Scientist: The target is plastocyanin from Physcomitrium patens: AATVKMGGDDGALGFYPKDISVAAGESVTFVNNKGFPHNVVFDEDAVPAGVKTEDINHEDYLNGPNESFSITFKTPGTYEFYCEPHQGAGMKGVVTVS
The starting antibody Fv, numbered sequentially along each chain, is: VH: QVQLQESGPGLVKPSETLSLTCTVSGFSEEFYYDHWVRQAPGKGLEWLGVIYFGGSTHYNTPFTSRLTISVDTSKNQFSLKLSSVTAADTAVYYCARTQRLGFVHWGQGTLVTVSS VL: EIVLTQSPDFQSVTPKEKVTITCRASQSVRDRLHWYQQKPDQSPKLLIKHVSELESGIPSRFSGSGSGTDFTLTINSLEAEDAATYYCQQSKKSLLTFGQGTKLEIK

The predicted pose of the binder on its target:
Amino acid sequence: AATVKMGGDDGALGFYPKDISVAAGESVTFVNNKGFPHNVVFDEDAVPAGVKTEDINHEDYLNGPNESFSITFKTPGTYEFYCEPHQGAGMKGVVTVS
Amino acid sequence: QVQLQESGPGLVKPSETLSLTCTVSGFSEEFYYDHWVRQAPGKGLEWLGVIYFGGSTHYNTPFTSRLTISVDTSKNQFSLKLSSVTAADTAVYYCARTQRLGFVHWGQGTLVTVSS
Amino acid sequence: EIVLTQSPDFQSVTPKEKVTITCRASQSVRDRLHWYQQKPDQSPKLLIKHVSELESGIPSRFSGSGSGTDFTLTINSLEAEDAATYYCQQSKKSLLTFGQGTKLEIK
């Protein structure tokens, strides 16, 4: 299991860490920190074959500090994700599932 | 109720810099980001760019070398500078605010004409 | 860049009729599609967010539908005040884009 902060302690618009490794069947917990709102949406063109991003996206915004959600990854491979309101600021990351 | 109002010169000479300010008044509890959008006479809407919390910006591709968007939080203002203008930059310029990525608030628009 | 193509470019319409405007995206925008109305010499006004969410104060004769790449704005029982240009806009990608516009005029 892994934990990712959404927003840096200084308010920077990013995921901390932005590169995450978990085993298949493990979860990643995203915790709202600063610079919200945030969400986590996966790039349909940058997930393993057969993965439906609609099953793993968390489109609803987290609007307050310390709000969190978890995503469980079953299929090994590489998953690219981003924060929709902050895409243009480069708020993105990668989960590697093995 | 949020209001946005553009200000700045309506006439700019070719090769010079177009400079506009948007003054924001009112308060909204909802999350927002501020943008510039323009509309050439008789044409459609063209998004120019956005400024994020903390001052980072994102610009539409054709404008990355000429456009600067900045903010002055002490005055509730954000600004546009577009360098090296030509007649193709003649347009009505809008400041606008997104909430949940839809443009909920728009200024009245200001026509900027690029002419000798 | 996601290109939004509206149809028709122009339509002459009669009051009380149903009017349909379409917006086709060059790639899926899922439900990140919004509609605006712009009357002559006025700023655009948000009508609908996220395909079908009617903005506060907008009459119920306006509705939106679609998903992915194909979207529709419908005006049920057109009124004279609805003569305007209508734009779709996507927010799926950070490079925001608008359709080219559809102008409605009253016959």
What does the site look like?

Colleague: It is mostly loops. Heavy F31, Y33, Y52 and H58 meet a largely uncharged target patch formed by L13, P37, H86, G88 and A89. Light R30, R32 and K92 pair with the target's acidic E44, E59 and E84, while light D31 sits near the like charge of target E59. All structures and outcomes here are a model's predictions, plausible but unmeasured.

Scientist: The first step is heavy F31->Y in CDR-H1 with heavy T98->E in CDR-H3. The phenylalanine rests on target P37, and the threonine has no lasting contact. Does predicted binding drop?

Colleague: No, it climbs, and this becomes the baseline. Heavy Y31 touches target F36 and N63 as well as P37, while heavy E98 makes no stable contact. A ring with a polar tip may suit this mixed surface, though neither swap is tested alone.

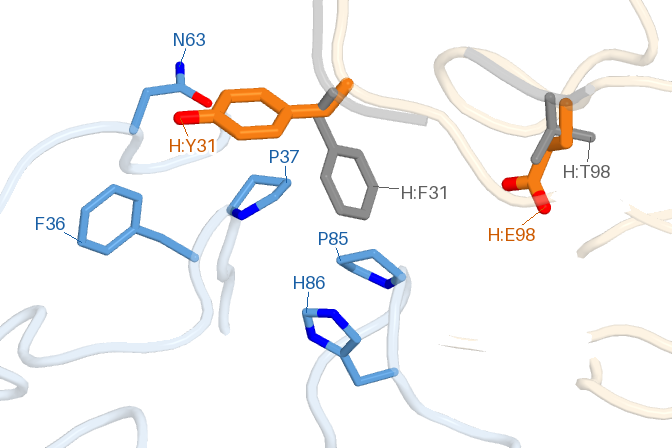
Heavy F31->Y and T98->E, old side chains gray and new orange, with target F36, P37, N63, P85 and H86 in blue. The close-ups each come from a single predicted structure, whose polar contacts are dashed; the description keeps to bonds found in a majority of the models.

Scientist: Heavy H58 in CDR-H2 lies against target G88, and heavy R100 in CDR-H3 against target Y61. Do heavy H58->F and R100->Y make a weaker binder?

Colleague: Not weaker, just equivalent in the prediction, so the baseline stays. The pose shifts, with heavy F58 still on target G88 and heavy Y100 finding no steady partner. Either ring at heavy 58 seems able to cover that glycine.

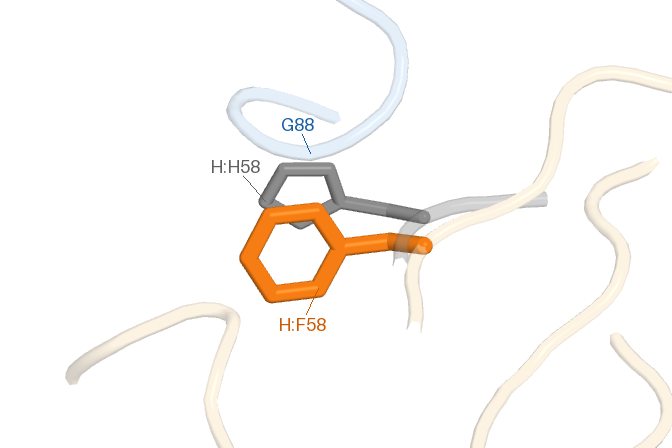
Heavy H58->F beside target G88.

Scientist: Take heavy R100->G and F103->L, plus light V51->A in CDR-L2. Only the arginine has a regular contact, target Y61. Is binding tightened or loosened?

Colleague: Seemingly neither, as modelled, and none is kept. The backbone of heavy G100 hydrogen-bonds to target Y61, which suggests the loop can reach it without a long, charged side chain.

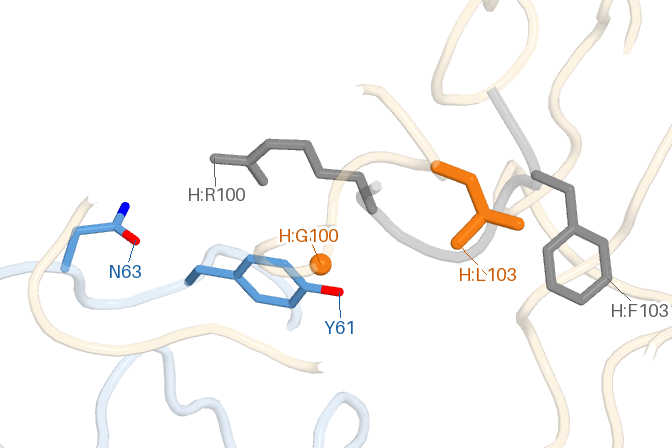
Heavy R100->G and F103->L with target Y61 and N63.

Scientist: Judge heavy Y31->N with R100->V. The tyrosine covers target F36, P37 and N63, and the arginine meets Y61. Does binding drop?

Colleague: Yes, it is predicted to drop. In a shifted pose, heavy N31 touches only target F36, hydrogen-bonding to its backbone, and heavy V100 has no lasting contact. Losing the broad ring may be the cost, but the valine could share the blame.

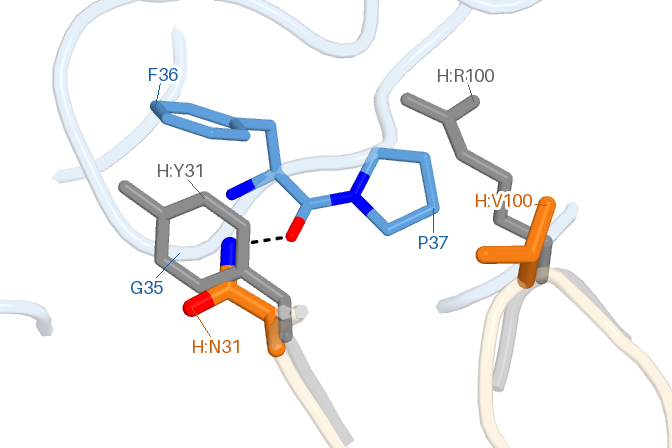
Heavy Y31->N and R100->V near target G35, F36 and P37, with the old binder laid onto the new pose.

Scientist: Light S94 in CDR-L3 sits against target Q87. Would light S94->G weaken binding when paired with heavy R100->G at the target Y61 contact?

Colleague: Yes, a weaker binder is expected. Heavy G100 again bonds to target Y61, but light G94 only grazes target E84, Q87 and G88. Since the heavy swap is tolerated in other company, I suspect light G94, which removes a side chain and may loosen its loop.

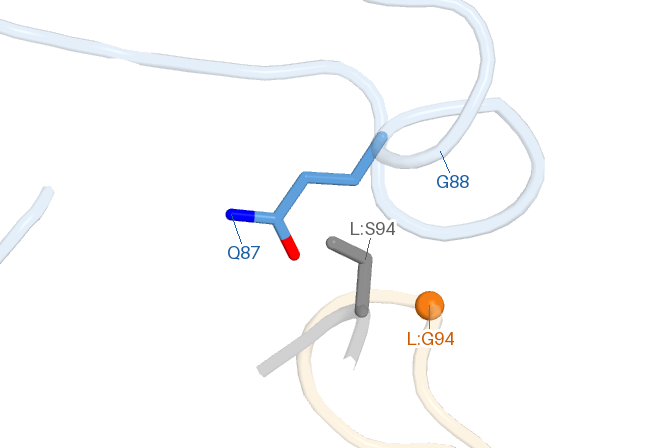
Light S94->G with target Q87 and G88.

Scientist: Light R30 in CDR-L1 forms salt bridges with target E59 and E84, and heavy R100 leans on target Y61. With light R30->H and heavy R100->F, is binding tightened or loosened?

Colleague: Neither, by the model, so the baseline stands. The pose moves, light H30 hydrogen-bonds to target E59, and heavy F100 brushes target P37 and N63. Those salt bridges appear replaceable, perhaps because light R32 still supplies positive charge nearby.

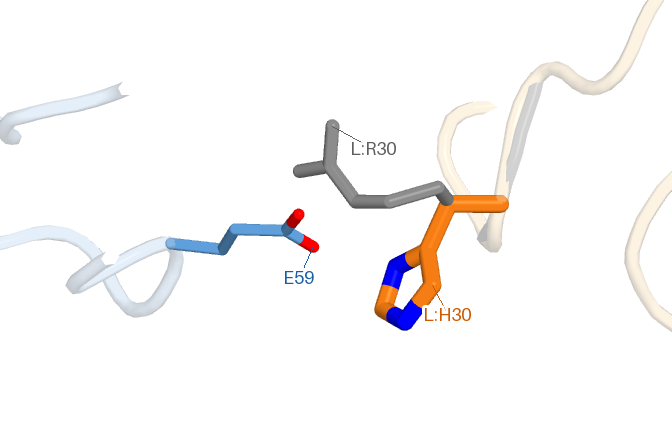
Light R30->H beside target E59, with the old binder overlaid on the new pose.

Scientist: Now heavy Y52->E with light S94->H. The CDR-H2 tyrosine covers target G88 and A89 and hydrogen-bonds to the G88 backbone, while the serine meets target Q87. Does binding drop?

Colleague: Yes, predicted binding drops sharply. The antibody can no longer be placed reliably, so there are no new contacts to read. Glutamate is probably a poor substitute for a ring on this uncharged helix, and histidine may crowd target Q87.

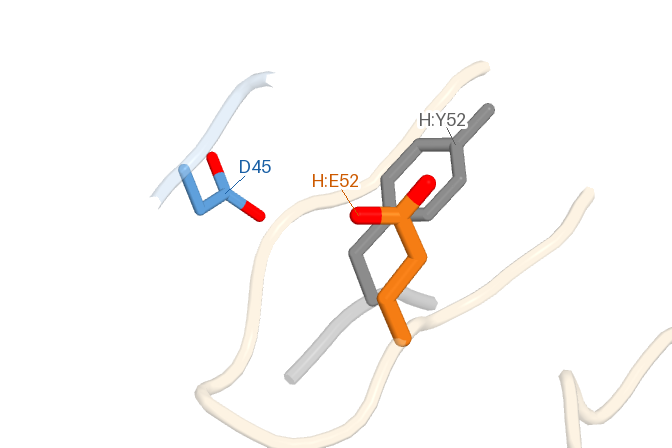
Heavy Y52->E with target D45, the old binder superimposed on the new pose.

Scientist: In CDR-L3, light K92 pairs with target E44 and bonds through its backbone to Q87, while light K93 skims target D43 and Q87. Do light K92->R and K93->T make a weaker binder?

Colleague: Not weaker, just equivalent as computed, and neither is kept. Light R92 retains both interactions and adds a salt bridge to target D43 and a hydrogen bond to Y82. Light T93 grazes target Q87. Keeping the charge may be what counts, since the added contacts bring no clear benefit.

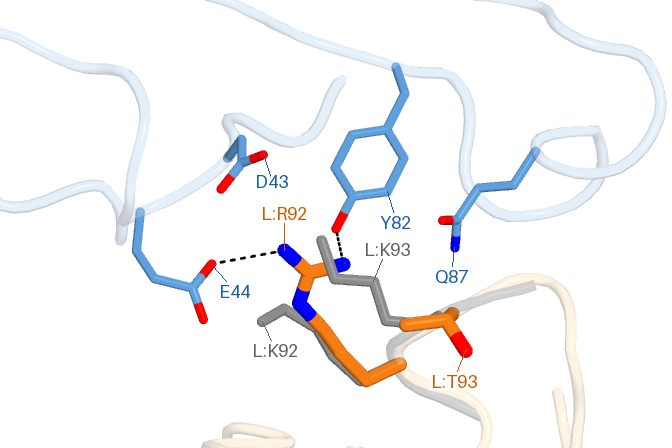
Light K92->R and K93->T with target D43, E44, Y82 and Q87.

Scientist: Light R30 and R32 both bridge to target E59 and E84. With light R30->P and R32->H, is binding tightened or loosened?

Colleague: Greatly loosened, by the look of the prediction, and no trustworthy pose emerges. Removing both arginines probably leaves those acids without partners, and proline may also distort CDR-L1.

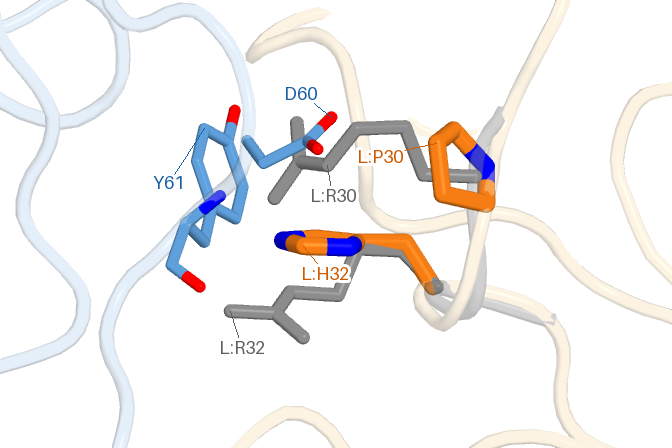
Light R30->P and R32->H with target D60 and Y61, the old binder laid onto the new pose.

Scientist: Judge heavy G54->N with light S94->A. The CDR-H2 glycine has no regular partner, and the serine touches target Q87. Does binding drop?

Colleague: No, modelled binding climbs, and both swaps join the baseline. Heavy N54 reaches target L13, and light A94 stays against Q87. Heavy Y33 also gains target P85, and heavy Y52 gains H86. The fit over the uncharged patch may be closer, though I cannot divide the credit.

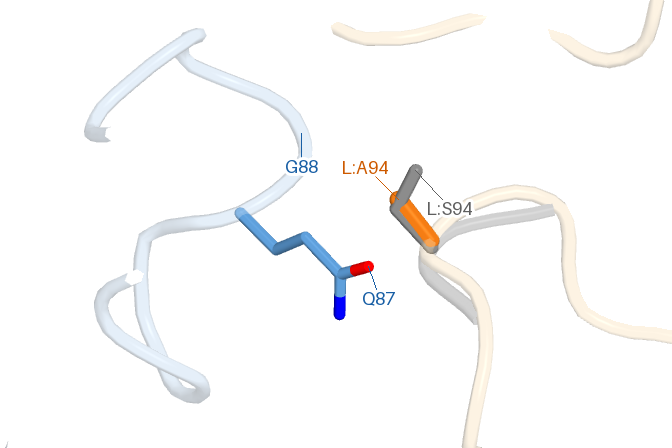
Light S94->A with target Q87 and G88.

Scientist: Next come heavy D34->M in CDR-H1 and heavy R100->N and G102->A in CDR-H3. Only the arginine holds a contact, with target Y61. Is this a weaker binder?

Colleague: Yes, weaker in the prediction. Heavy N100 still meets target Y61, and the other two remain without steady partners. Heavy Y31 trades target P37 and N63 for K34 and G35, but similar moves occur in neutral steps, so the contacts do not explain the loss.

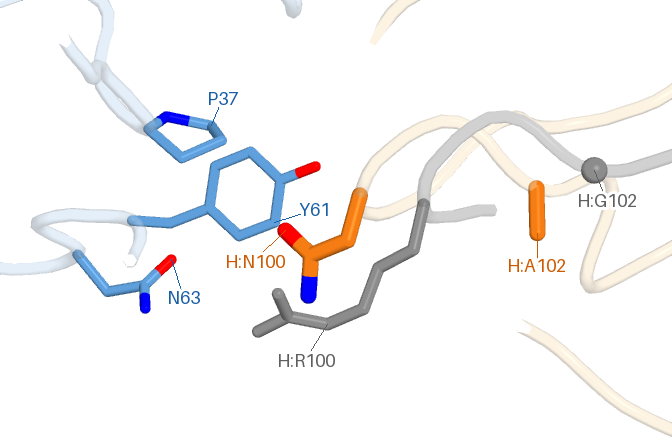
Heavy R100->N and G102->A with target P37, Y61 and N63.

Scientist: Heavy Y31 covers target F36, P37 and N63, heavy Y52 covers H86, G88 and A89, and light R32 pairs with E59 and E84. Do heavy Y31->L, heavy Y52->S and light R32->K tighten or loosen binding?

Colleague: They loosen it greatly in the model, leaving no dependable pose. Lysine preserves the charge, so I suspect the two lost rings, although it may not span the acids as arginine does.

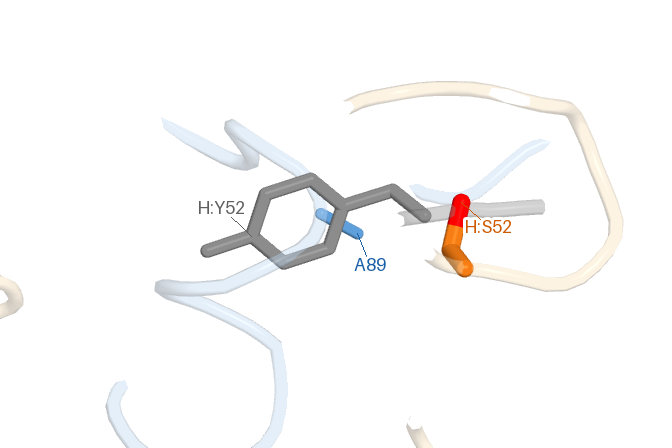
Heavy Y52->S with target A89, the old binder overlaid on the new pose.

Scientist: Consider light R30->Y with K92->S. The arginine touches target E44 and bridges to E59 and E84, while the lysine engages target E44 and Q87. Does binding drop?

Colleague: Yes, a steep drop is predicted, and the placement is uncertain. Again two positive charges facing the target's acids go together, which seems more than this site tolerates.

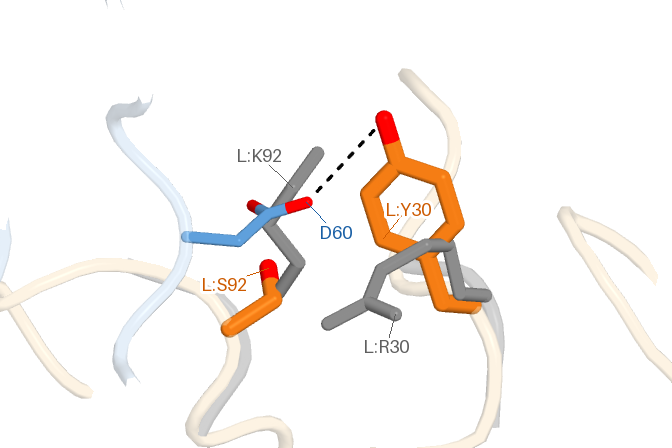
Light R30->Y and K92->S with target D60, the old binder superimposed on the new pose.

Scientist: Heavy Y33 in CDR-H1 lies on target P85 and H86, hydrogen-bonding to the latter, and heavy L101 skims target Y61 and E84. Would heavy Y33->D with L101->N weaken binding?

Colleague: Yes, computed binding is weaker. The pose shifts, heavy N101 settles against target Y61, and heavy D33 scarcely reaches target H86. A short, charged side chain probably cannot replace the nonpolar contact with target P85.

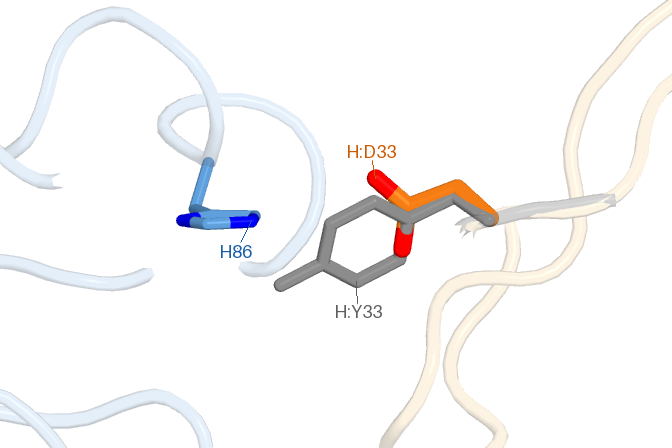
Heavy Y33->D near target H86, with the old binder laid onto the new pose.

Scientist: In CDR-H2, heavy F53 brushes target F36 and P37, heavy N54 meets L13, and heavy H58 meets G88. With heavy F53->M, N54->F and H58->Q, is binding tightened or loosened?

Colleague: Loosened a great deal, according to the model. Heavy M53 touches target G35, heavy F54 sits on G11 and G35, and heavy Q58 stays on G88. Heavy Y52 loses its hydrogen bond, heavy R100 leaves target Y61, and light R30 loses its bridge to E59. The reshaped loop may disturb the wider fit, but no single swap is isolated.

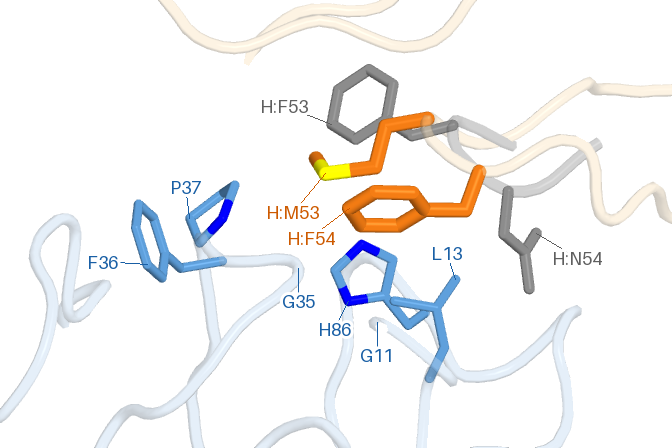
Heavy F53->M and N54->F with target G11, L13, G35, F36, P37 and H86.

Scientist: Judge heavy Y31->H, heavy Y52->N and light K93->N. The tyrosines cover the patches around target F36 and G88, and the lysine only grazes target Q87. Does binding drop?

Colleague: Yes, it is expected to fall sharply, with no reliable pose. Light K93 is replaced in an earlier neutral step, so shrinking both tyrosines is the likelier cause.

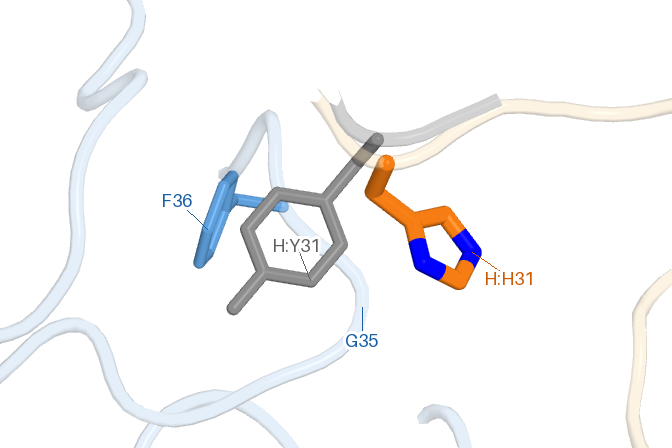
Heavy Y31->H with target G35 and F36, the old binder overlaid on the new pose.

Scientist: What about heavy Y33->I, R100->N and V104->D? The tyrosine contacts target P85 and H86, the arginine meets Y61, and the CDR-H3 valine has no stable contact. Is the binder weaker?

Colleague: Not weaker; predicted stronger, in fact, and all three enter the baseline. Heavy I33 keeps target P85 without the H86 bond, heavy N100 keeps Y61, and heavy D104 has no steady partner. Heavy Y31 moves toward target K34 and G35, and heavy Y52 gains L13. Isoleucine may suit the proline where aspartate does not. Still, the credit is unresolved, and heavy N100 also appears in a losing step.

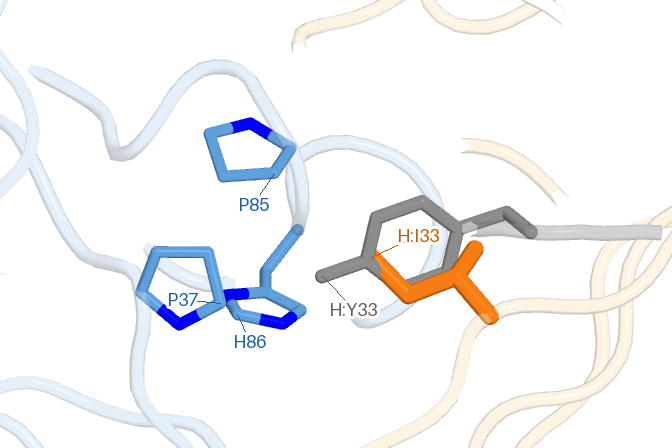
Heavy Y33->I with target P37, P85 and H86.

Scientist: Heavy N54 now touches target L13 and hydrogen-bonds to the G11 backbone, heavy H58 meets target G88, and light S91 skims Q87. With heavy N54->I, heavy H58->S and light S91->Y, is binding tightened or loosened?

Colleague: Loosened, as modelled, so none is kept. Heavy I54 retains target L13, but its side chain cannot hydrogen-bond to G11, which may contribute. Heavy S58 and light Y91 keep the same neighbours, while light R30 loses its bridge to target E84.

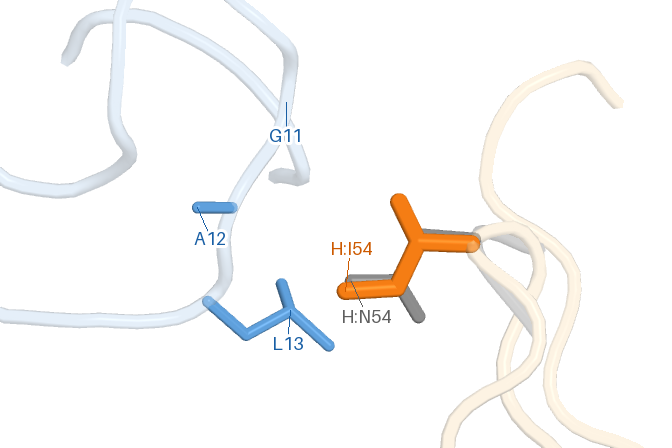
Heavy N54->I with target G11, A12 and L13.

Scientist: Which design comes out best overall?

Colleague: The one carrying heavy F31->Y, Y33->I, G54->N, T98->E, R100->N and V104->D, plus light S94->A. It is predicted to bind far better than the start, with a confidently modelled interface: VH: QVQLQESGPGLVKPSETLSLTCTVSGFSEEYYIDHWVRQAPGKGLEWLGVIYFNGSTHYNTPFTSRLTISVDTSKNQFSLKLSSVTAADTAVYYCAREQNLGFDHWGQGTLVTVSS VL: EIVLTQSPDFQSVTPKEKVTITCRASQSVRDRLHWYQQKPDQSPKLLIKHVSELESGIPSRFSGSGSGTDFTLTINSLEAEDAATYYCQQSKKALLTFGQGTKLEIK

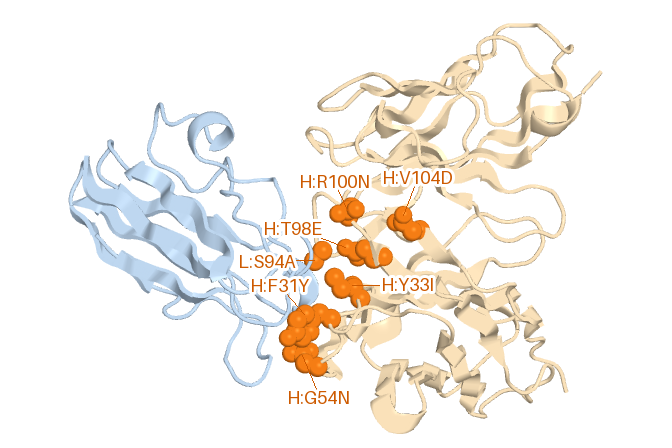
The final complex, target pale blue and binder pale orange, with side chains that differ from the start as orange spheres.

Scientist: So what does this target want from a binder?

Colleague: The predictions favor broad rings over its uncharged patch and positive charge beside its acids. That means tyrosine at heavy 31 against target K34, G35 and F36, and at heavy 52 against target L13, H86, G88 and A89. Light R30, R32 and K92 answer target E44, E59 and E84, with arginine also tolerated at light 92.

Around these, they favor nonpolar heavy I33 on target P85, heavy F53 and a hydrogen-bonding N54 by target G11 and L13, a ring at heavy 58 over target G88, and small light A94 against Q87. Heavy 100 does not seem to need a charge.

Because the swaps come in groups, each preference is an inference. The predictions argue against shrinking the heavy 31 and 52 tyrosines, placing acids at heavy 33 or 52, putting glycine at light 94 or a large hydrophobe at heavy 54, and removing two of the light chain's salt-bridging residues at once.